# Shaping a nanobody against a thioredoxin-like fold protein

A methionine juts from a helix of the target, a thioredoxin-like fold domain-containing protein, offering a flexible, oily side chain to the starting nanobody. Around it lie more methionines, a glutamate and a loop. All structures and binding outcomes described here come from computation, and none has been measured.

Target sequence: MNIKVLGGGCKSCEALLASAKEAVAKKGIDAEIEYITDMEKIMGFGVMSMPALLIDGKVVSAGKVLKAKDVEKLL

Starting nanobody: QLQLVESGGGLVQAGGSMRLSCAASRNISGDLVGWHRQAPGKQRELVAKIRGDRGSDADSVKGRFTISRDNTKNTVYLQMNSLKVEDTAVYYCAALDDYNFQFYWGQGTQVTVSS

Computed backbone of the complex, before any changes:
């Protein structure tokens, strides 16, 4: 399972990253988590706003800081 | 505050060409600007991007679309050639502001390619 968190340098972006790490740990899933901060890469994923969460290449959330419980529901 | 207005969409026959325009309310030469499209039932995808005078197209449209700009008019263009029915979508202009790390989107322009 591949998880991408898009957005760098903002508190909201770091909060979403933390939520994703916590959710993966709680579920015991073997997942690769990437934090993408390169703006040209971010534009290429087609998200409408930041921060964004992608699971296996699909945008599952954008413009929201999900809590770990909410991320667990998407795993 | 940045406003983007797309224009130039419409109906075109397969194999045809069309040029889209994205007019900006301020100078955007420092921003990363992209053309995206969204077909029914699909996620929005990037088809071309430009920063400064360096533009590139996405692999899905490689060799058929060219992004360019006219900084004197604060306008970014998408030249679409060899259009296919698969290119039918709403096309959106986006700017990614390095200062605020936020996307600014236009309202979109419909491009319909008929066989």
């Amino acid at each position: 399972m591949n998880i991408k968190v898009l957005g760098g340098g903002c508190k909201s972006c770091e909060a979403l990253l933390a939520s994703a790490k916590e959710a993966v740990a709680k579920k015991g899933i073997d997942a690769e988590i990437e934090y993408i901060t390169d703006m040209e890469k971010i534009m290429g994923f087609g998200v409408m706003s930041m921060p964004a969460l992608l699971i296996d290449g699909k945008v599952v959330s954008a413009g929201k800081v999900l809590k770990a419980k909410d991320v667990e529901k998407l795993l | 505050q940045l406003q983007l207005v797309e224009s130039g969409g419409g109906l075109v026959q397969a194999g045809g060409s069309m040029r889209l325009s994205c007019a900006a309310s301020r100078n955007i030469s420092g921003d990363l600007v992209g053309w995206h499209r969204q077909a029914p039932g699909k996620q929005r995808e990037l088809v071309a991007k430009i920063r400064g005078d360096r533009g590139s197209d996405a692999d899905s449209v490689k060799g058929r679309f060219t992004i360019s700009r006219d900084n004197t008019k604060n306008t970014v263009y998408l030249q679409m050639n060899s259009l296919k029915v698969e290119d039918t979508a709403v096309y959106y202009c986006a700017a990614l502001d390095d200062y605020n790390f936020q996307f600014y989107w236009g309202q979109g322009t419909q491009v319909t390619v008929s066989s």

That methionine is the target's Met43, which the binder initially meets with Leu32 in CDR1, His36 and Leu46 in the framework, and Phe103 in CDR3. The binder's Leu96 and Phe101 rest on target Met39, and its Lys49 lies against target Glu40. Each round makes replacements in the binder and is compared with the best design so far.

## Round 1: arginine 51 to histidine, aspartate 53 to glycine

With His51 and Gly53 in CDR2, predicted binding is about the same. Histidine, like arginine, only grazes target Glu40, and position 53 has no lasting contact in either form. The starting design stays.

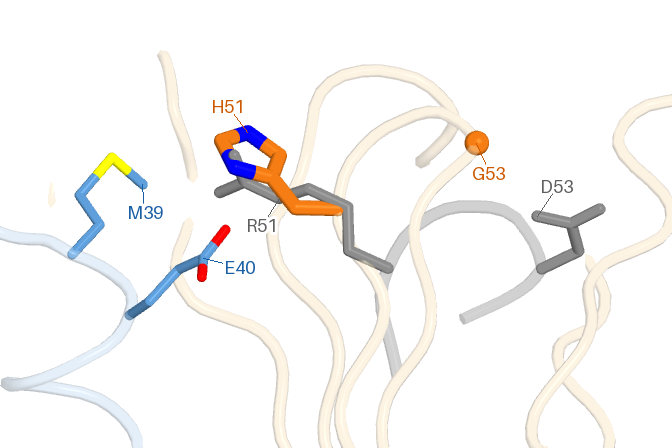
Arginine 51 to histidine and aspartate 53 to glycine near target Met39 and Glu40, with old side chains gray, new ones orange and target residues blue. Dashes in these pictures mark polar contacts in a single prediction; the text counts only contacts that most of the models share.

## Round 2: leucine 32 to valine, glycine 34 to valine

Valines at 32 and 34 are predicted to bind worse and are dropped. Beforehand, Leu32 covers target Met39, Glu40 and Met43, while Gly34 brushes Met43. The variant cannot be placed reliably, so crowding where glycine had no side chain is only a possibility.

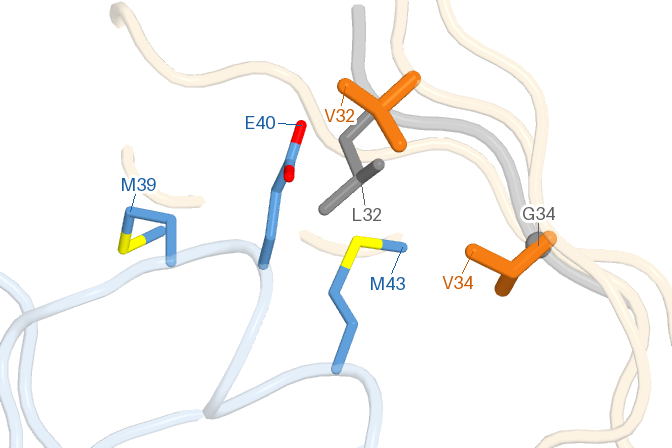
Leucine 32 to valine and glycine 34 to valine, with target Met39, Glu40 and Met43.

## Round 3: aspartate 98 to serine, phenylalanine 101 to leucine

Ser98 and Leu101 leave predicted binding essentially unchanged, and neither is kept. Serine gives up a faint contact with target Met39. Leucine retains phenylalanine's contact with that methionine and reaches target Gly8, suggesting that another sizeable hydrophobic residue can serve here.

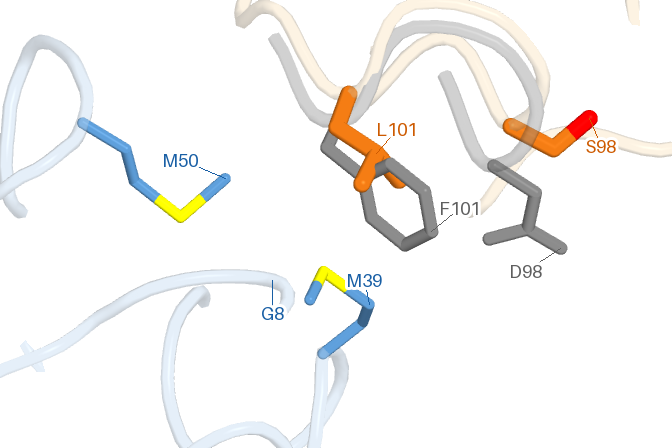
Phenylalanine 101 to leucine and aspartate 98 to serine, with target Gly8, Met39 and Met50.

## Round 4: leucine 32 to valine, phenylalanine 103 to methionine

The design with Val32 and Met103 is predicted to bind far better, and both are carried forward. Valine meets the same target residues as leucine with less bulk. Met103 keeps target Met43, Val47 and Met48 but leaves Ile42, Ser49 and Met50. Elsewhere, binder Ala94 settles against target Met43, and binder Arg51 against Glu40. Slimmer side chains may let the surfaces fit more closely, though neither replacement can take the credit alone.

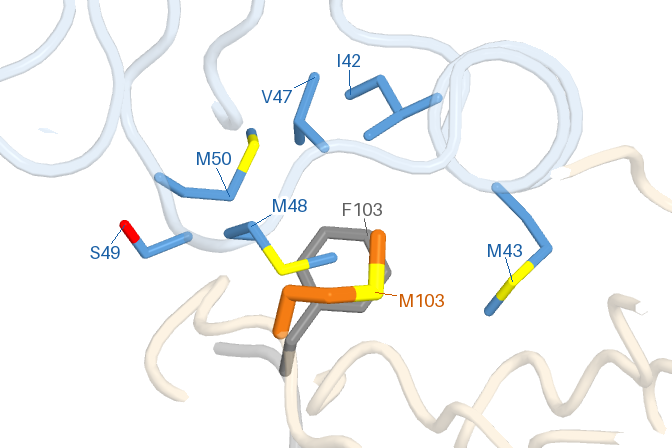
Phenylalanine 103 to methionine, with target Ile42, Met43 and Val47 through Met50.

## Round 5: arginine 54 to phenylalanine, alanine 94 to lysine

Phe54 and Lys94 make predicted binding far worse and are discarded. Position 54 has no stable contact before or after. Lys94 still touches target Met43 and adds hydrogen bonds to the backbone of target Phe45 and Val47, but binder Met103 loses Met43, and binder Gln102 loses its bond to the target's Met50 backbone. Burying a long, charged side chain plausibly costs more than the new bonds repay.

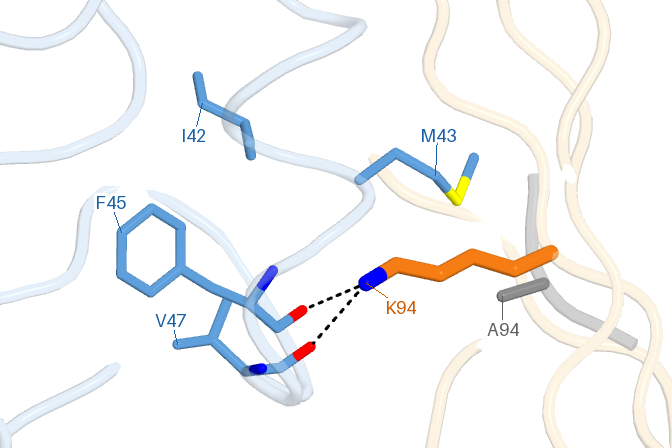
Alanine 94 to lysine, with target Ile42, Met43, Phe45 and Val47.

## Round 6: valine 32 to asparagine, arginine 51 to lysine

With Asn32 and Lys51, the nanobody is predicted to bind far worse, so neither stays. No dependable complex emerges. Val32 had lain against target Met39, Glu40 and Met43, and Arg51 against Glu40. Lysine preserves the charge, so a polar amide between methionines seems the likelier problem.

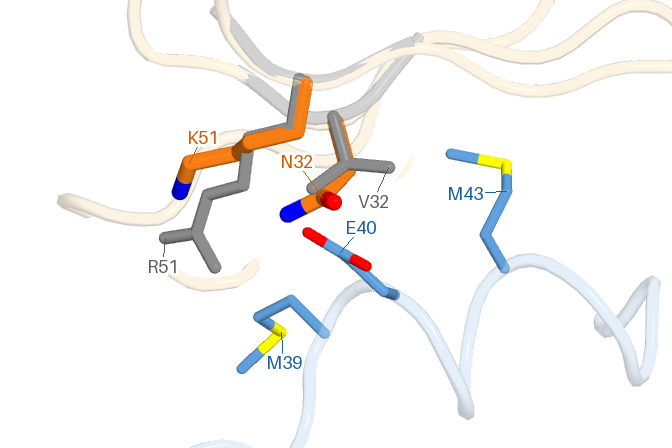
Valine 32 to asparagine and arginine 51 to lysine, with target Met39, Glu40 and Met43.

## Round 7: leucine 96 to aspartate, methionine 103 to tryptophan

Predicted binding is far worse with Asp96 and Trp103, and the pair is dropped. The new contacts are uncertain. Aspartate puts a charge where leucine covered target Met39 and Ile42, and tryptophan puts rigid bulk where methionine met target Met43, Val47 and Met48. Either could spoil the fit.

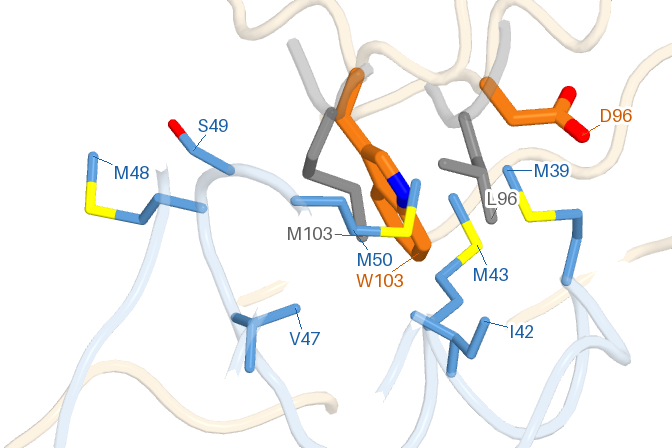
Methionine 103 to tryptophan and leucine 96 to aspartate, with target Met39, Ile42, Met43 and Val47 through Met50.

## Round 8: lysine 49 to methionine, alanine 94 to tyrosine

The variant carrying Met49 and Tyr94 is predicted to bind far worse and is set aside. Its placement is unreliable, but the old contacts suggest explanations: methionine removes a positive charge beside target Glu40, and tyrosine may overfill alanine's space against target Met43.

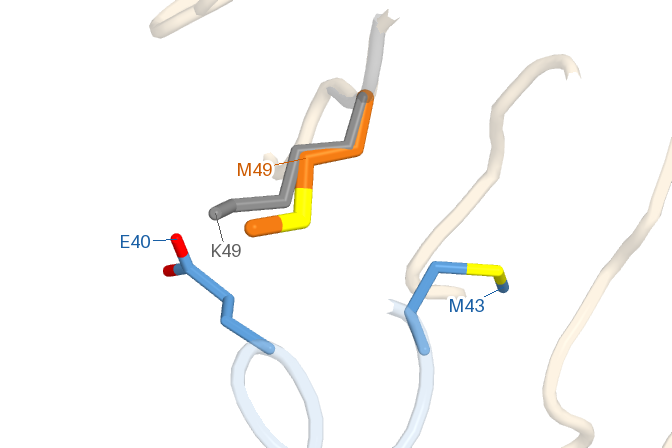
Lysine 49 to methionine near target Glu40 and Met43, with the variant laid onto the earlier design's pose.

## Round 9: arginine 51 to histidine, aspartate 97 to serine

With His51 and Ser97, the design is predicted to bind better and becomes the best so far. Histidine keeps arginine's contact with target Glu40 and adds a hydrogen bond. Position 97 still only skims target Met39, while binder Phe101 gains target Gly7, Ile42 and Met50. His51 brought no evident gain in round 1, so the benefit may depend on Ser97 or the replacements already adopted.

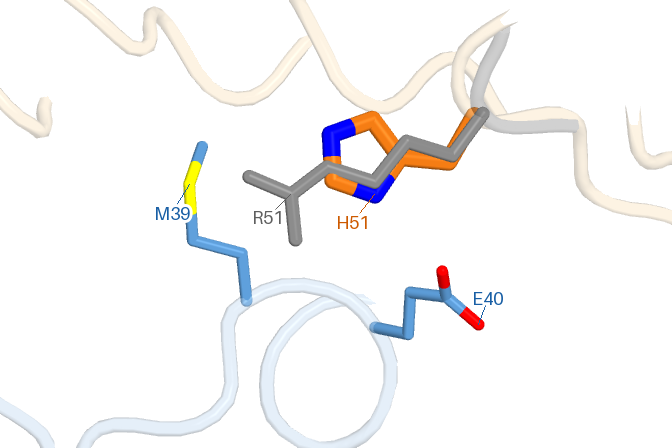
Arginine 51 to histidine, with target Met39 and Glu40.

## Round 10: valine 32 to leucine, histidine 51 to arginine

Restoring Leu32 and Arg51 worsens predicted binding, so valine and histidine remain. Leucine touches the same residues as valine, but arginine shifts to target Met39 and forfeits the Glu40 hydrogen bond. Binder Met103 also leaves target Val47. Extra bulk, the lost bond or both may be responsible.

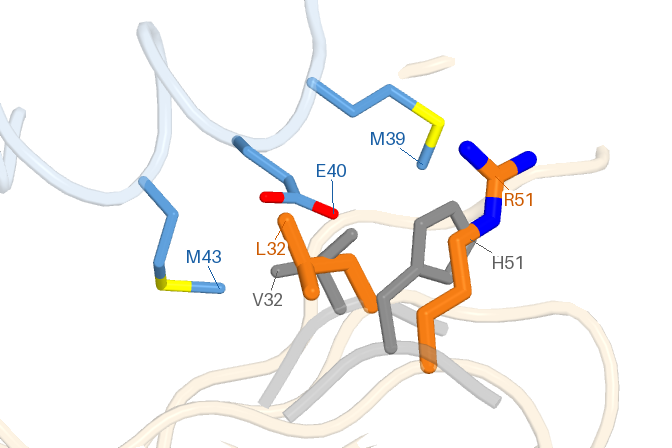
Valine 32 to leucine and histidine 51 to arginine, with target Met39, Glu40 and Met43.

## Round 11: lysine 49 to tyrosine, methionine 103 to tyrosine

A binder with tyrosines at 49 and 103 is predicted to bind far worse and is not kept. Tyr49 adds a hydrogen bond to target Glu40 but lacks lysine's charge. Tyr103 bonds to the backbone of target Ile42 and Met43, yet binder His36 loses its own bond to Met43, and Ala94 loses contact with it. The rings may be disturbing a better arrangement.

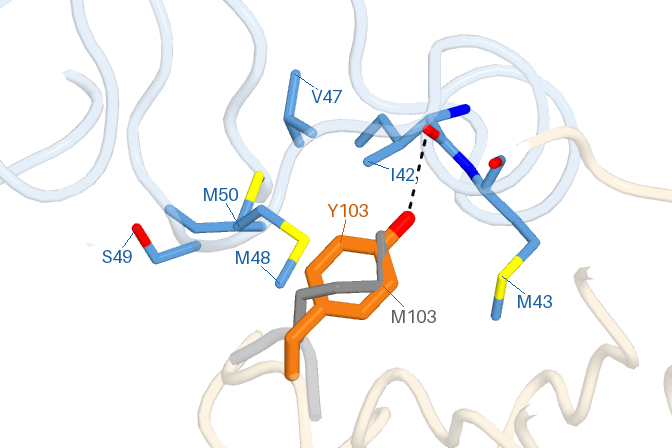
Methionine 103 to tyrosine, with target Ile42, Met43 and Val47 through Met50.

## Round 12: valine 32 to isoleucine, glycine 34 to serine

Ile32 and Ser34 give far worse predicted binding and are rejected. No trustworthy complex shows their contacts, but both enlarge residues beside target Met43. Together with round 2, this hints that position 34 has no room for a side chain.

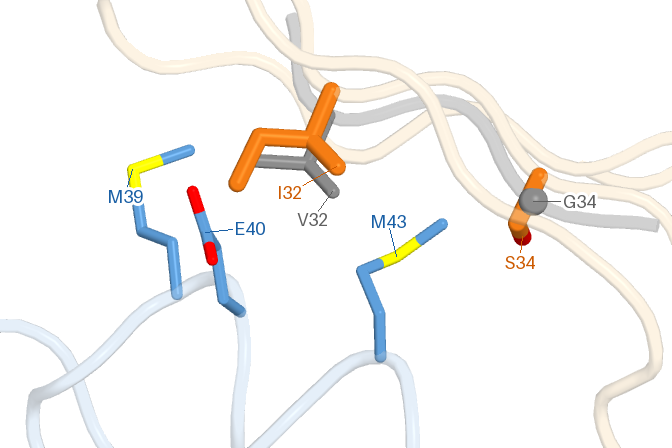
Valine 32 to isoleucine and glycine 34 to serine, with target Met39, Glu40 and Met43.

## Round 13: leucine 96 to threonine, serine 97 to arginine

The design with Thr96 and Arg97 is predicted to bind far worse and goes no further. Where leucine pressed on target Met39 and Ile42, threonine only grazes the nearby methionines, and binder Phe101 loses Met39 and Ile42 too. Position 97 remains marginal, so the shorter, more polar residue at 96 is the likelier cause.

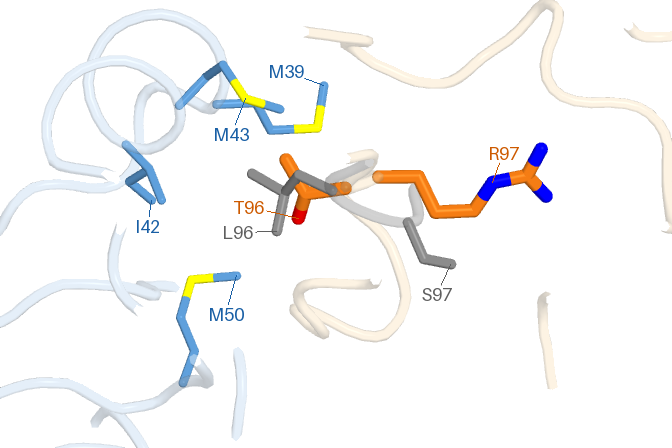
Leucine 96 to threonine and serine 97 to arginine, with target Met39, Ile42, Met43 and Met50.

## Round 14: histidine 51 to arginine, aspartate 98 to alanine

Predicted binding holds about level with Arg51 and Ala98, and the best design so far stands. Arginine touches target Glu40 without histidine's hydrogen bond, and alanine loosens aspartate's contact with target Met39. Either that bond matters little or removing the aspartate offsets its loss.

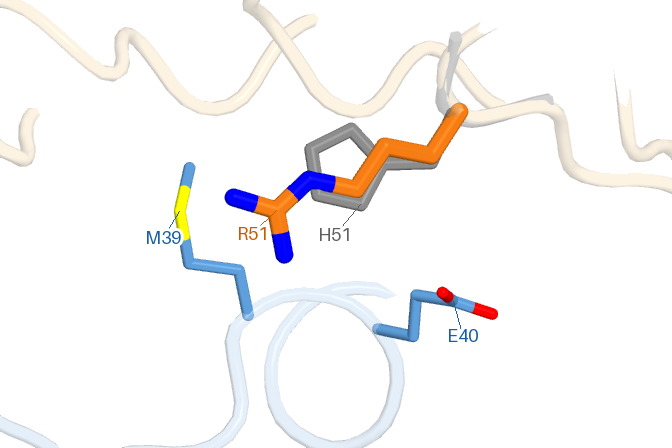
Histidine 51 to arginine, with target Met39 and Glu40.

## Round 15: leucine 96 to isoleucine, serine 97 to asparagine

With Ile96 and Asn97, the nanobody is predicted to bind worse, and neither is adopted. Isoleucine keeps target Met39 and Ile42 and adds Met43, while position 97 stays peripheral. However, binder Phe101 loses target Gly7 and Ile42, perhaps because isoleucine's earlier branch point unsettles its neighbors.

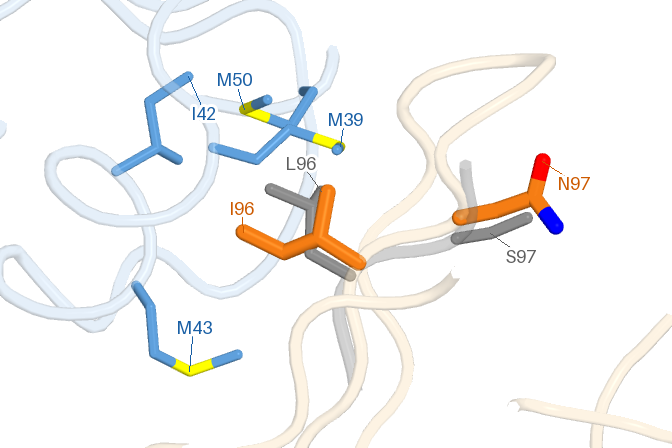
Leucine 96 to isoleucine and serine 97 to asparagine, with target Met39, Ile42, Met43 and Met50.

## Round 16: aspartate 57 to serine, aspartate 98 to lysine

The variant with Ser57 and Lys98 is predicted to bind better, and both are carried forward. The contacts do not explain why: position 57 has no lasting partner, Lys98 touches target Met39 less than aspartate did, and binder Met103 leaves target Val47 and Met48. A more positive binder may suit a site containing Glu40.

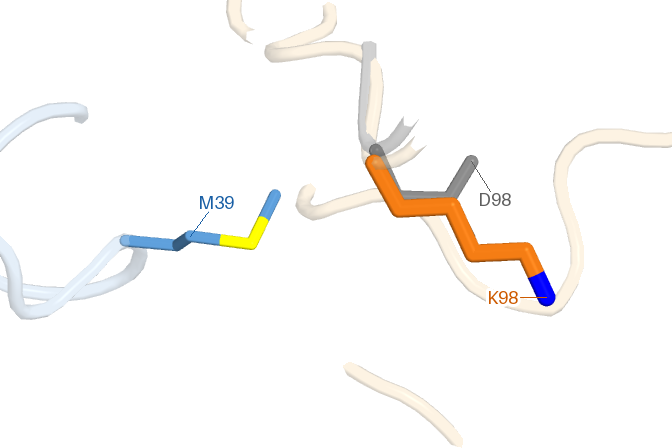
Aspartate 98 to lysine, with target Met39.

## Round 17: histidine 51 to lysine, alanine 94 to valine

Lys51 and Val94 make predicted binding far worse and are dropped. Lysine reaches target Glu40 without the hydrogen bond. Valine still meets target Met43, but binder His36 loses both its packing and its backbone bond there, suggesting that even modest growth at 94 crowds it out.

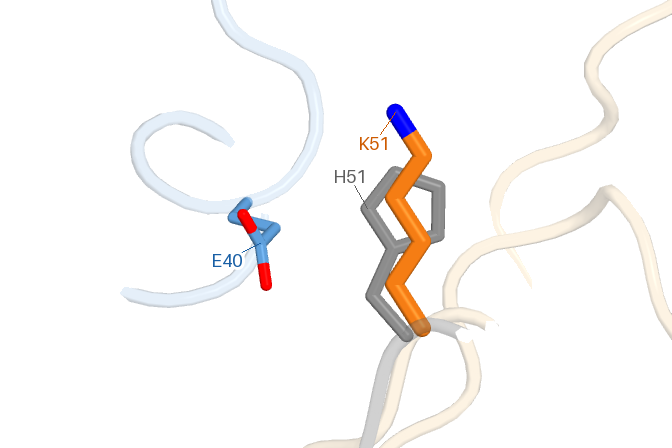
Histidine 51 to lysine, with target Glu40.

## Round 18: arginine 54 to asparagine, phenylalanine 101 to proline

With Asn54 and Pro101, the design is predicted to bind far worse and is discarded. Arg54 by now forms a salt bridge with target Glu40, which asparagine cannot replace. Phe101 spans target Gly7, Gly8, Met39, Ile42 and Met50, whereas proline reaches only Gly8. Both losses could contribute.

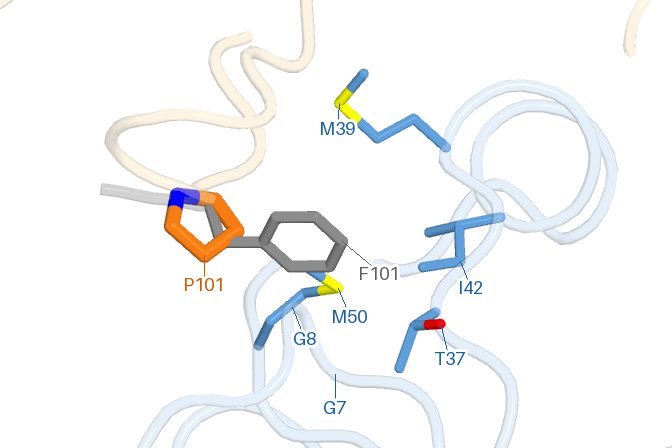
Phenylalanine 101 to proline, with target Gly7, Gly8, Thr37, Met39, Ile42 and Met50.

## Round 19: leucine 96 to isoleucine, phenylalanine 101 to serine

Predicted binding is worse with Ile96 and Ser101, so neither is kept. Isoleucine again adds target Met43, but serine retains only target Met39 from phenylalanine's broad footprint. Lost hydrophobic cover is a plausible cause, although Ile96 also accompanied a decline in round 15.

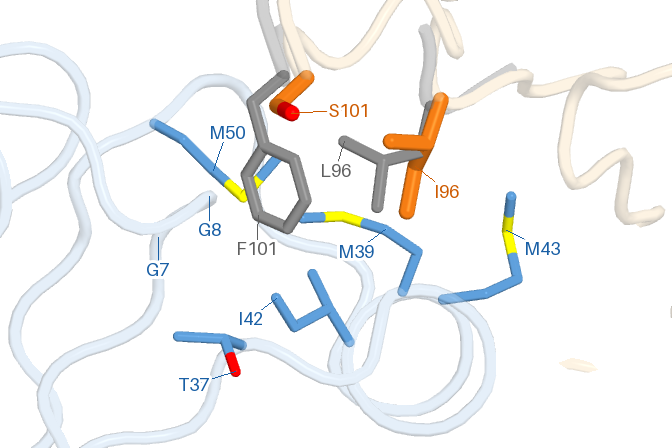
Phenylalanine 101 to serine and leucine 96 to isoleucine, with target Gly7, Gly8, Met39, Ile42, Met43 and Met50.

## The resulting design

The best design overall comes from round 16 and is predicted to bind far better than the start. Its new residues are Val32, His51, Ser57, Ser97, Lys98 and Met103.

Final nanobody: QLQLVESGGGLVQAGGSMRLSCAASRNISGDVVGWHRQAPGKQRELVAKIHGDRGSSADSVKGRFTISRDNTKNTVYLQMNSLKVEDTAVYYCAALSKYNFQMYWGQGTQVTVSS

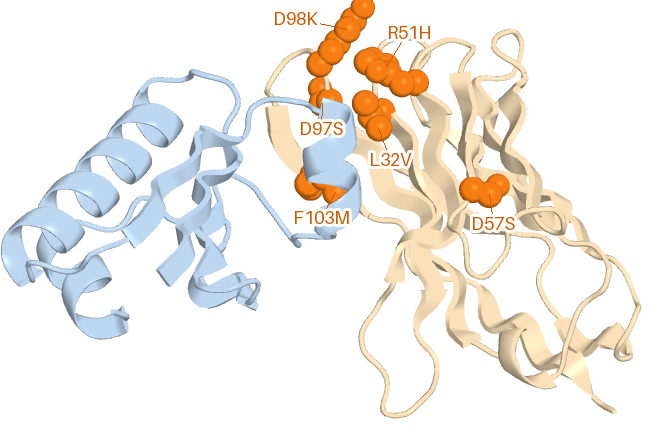
The whole final complex, with the target pale blue, the binder pale orange and side chains that differ from the start as orange spheres.

## What this target wants from a binder

The predictions favor a close, uncrowded fit around target Met43: compact Val32, flexible Met103 and very small residues at 34 and 94. Framework His36 and Leu46 complete that enclosure, while the binder's Arg44, Gln102 and Trp105 hydrogen bond to the backbone of the adjoining target loop.

Over target Met39 and Ile42, they favor leucine at 96 and a large hydrophobic residue at 101. Around target Glu40, they favor positive or hydrogen-bonding partners, here Lys49, His51 and Arg54, and possibly fewer acidic residues elsewhere on the binder.

Because the replacements come in pairs, these preferences are inferences. The predictions argue against polar residues at 32 or 96, added bulk at 34 or 94, and aromatic rings at 103, even when a larger side chain brings new hydrogen bonds.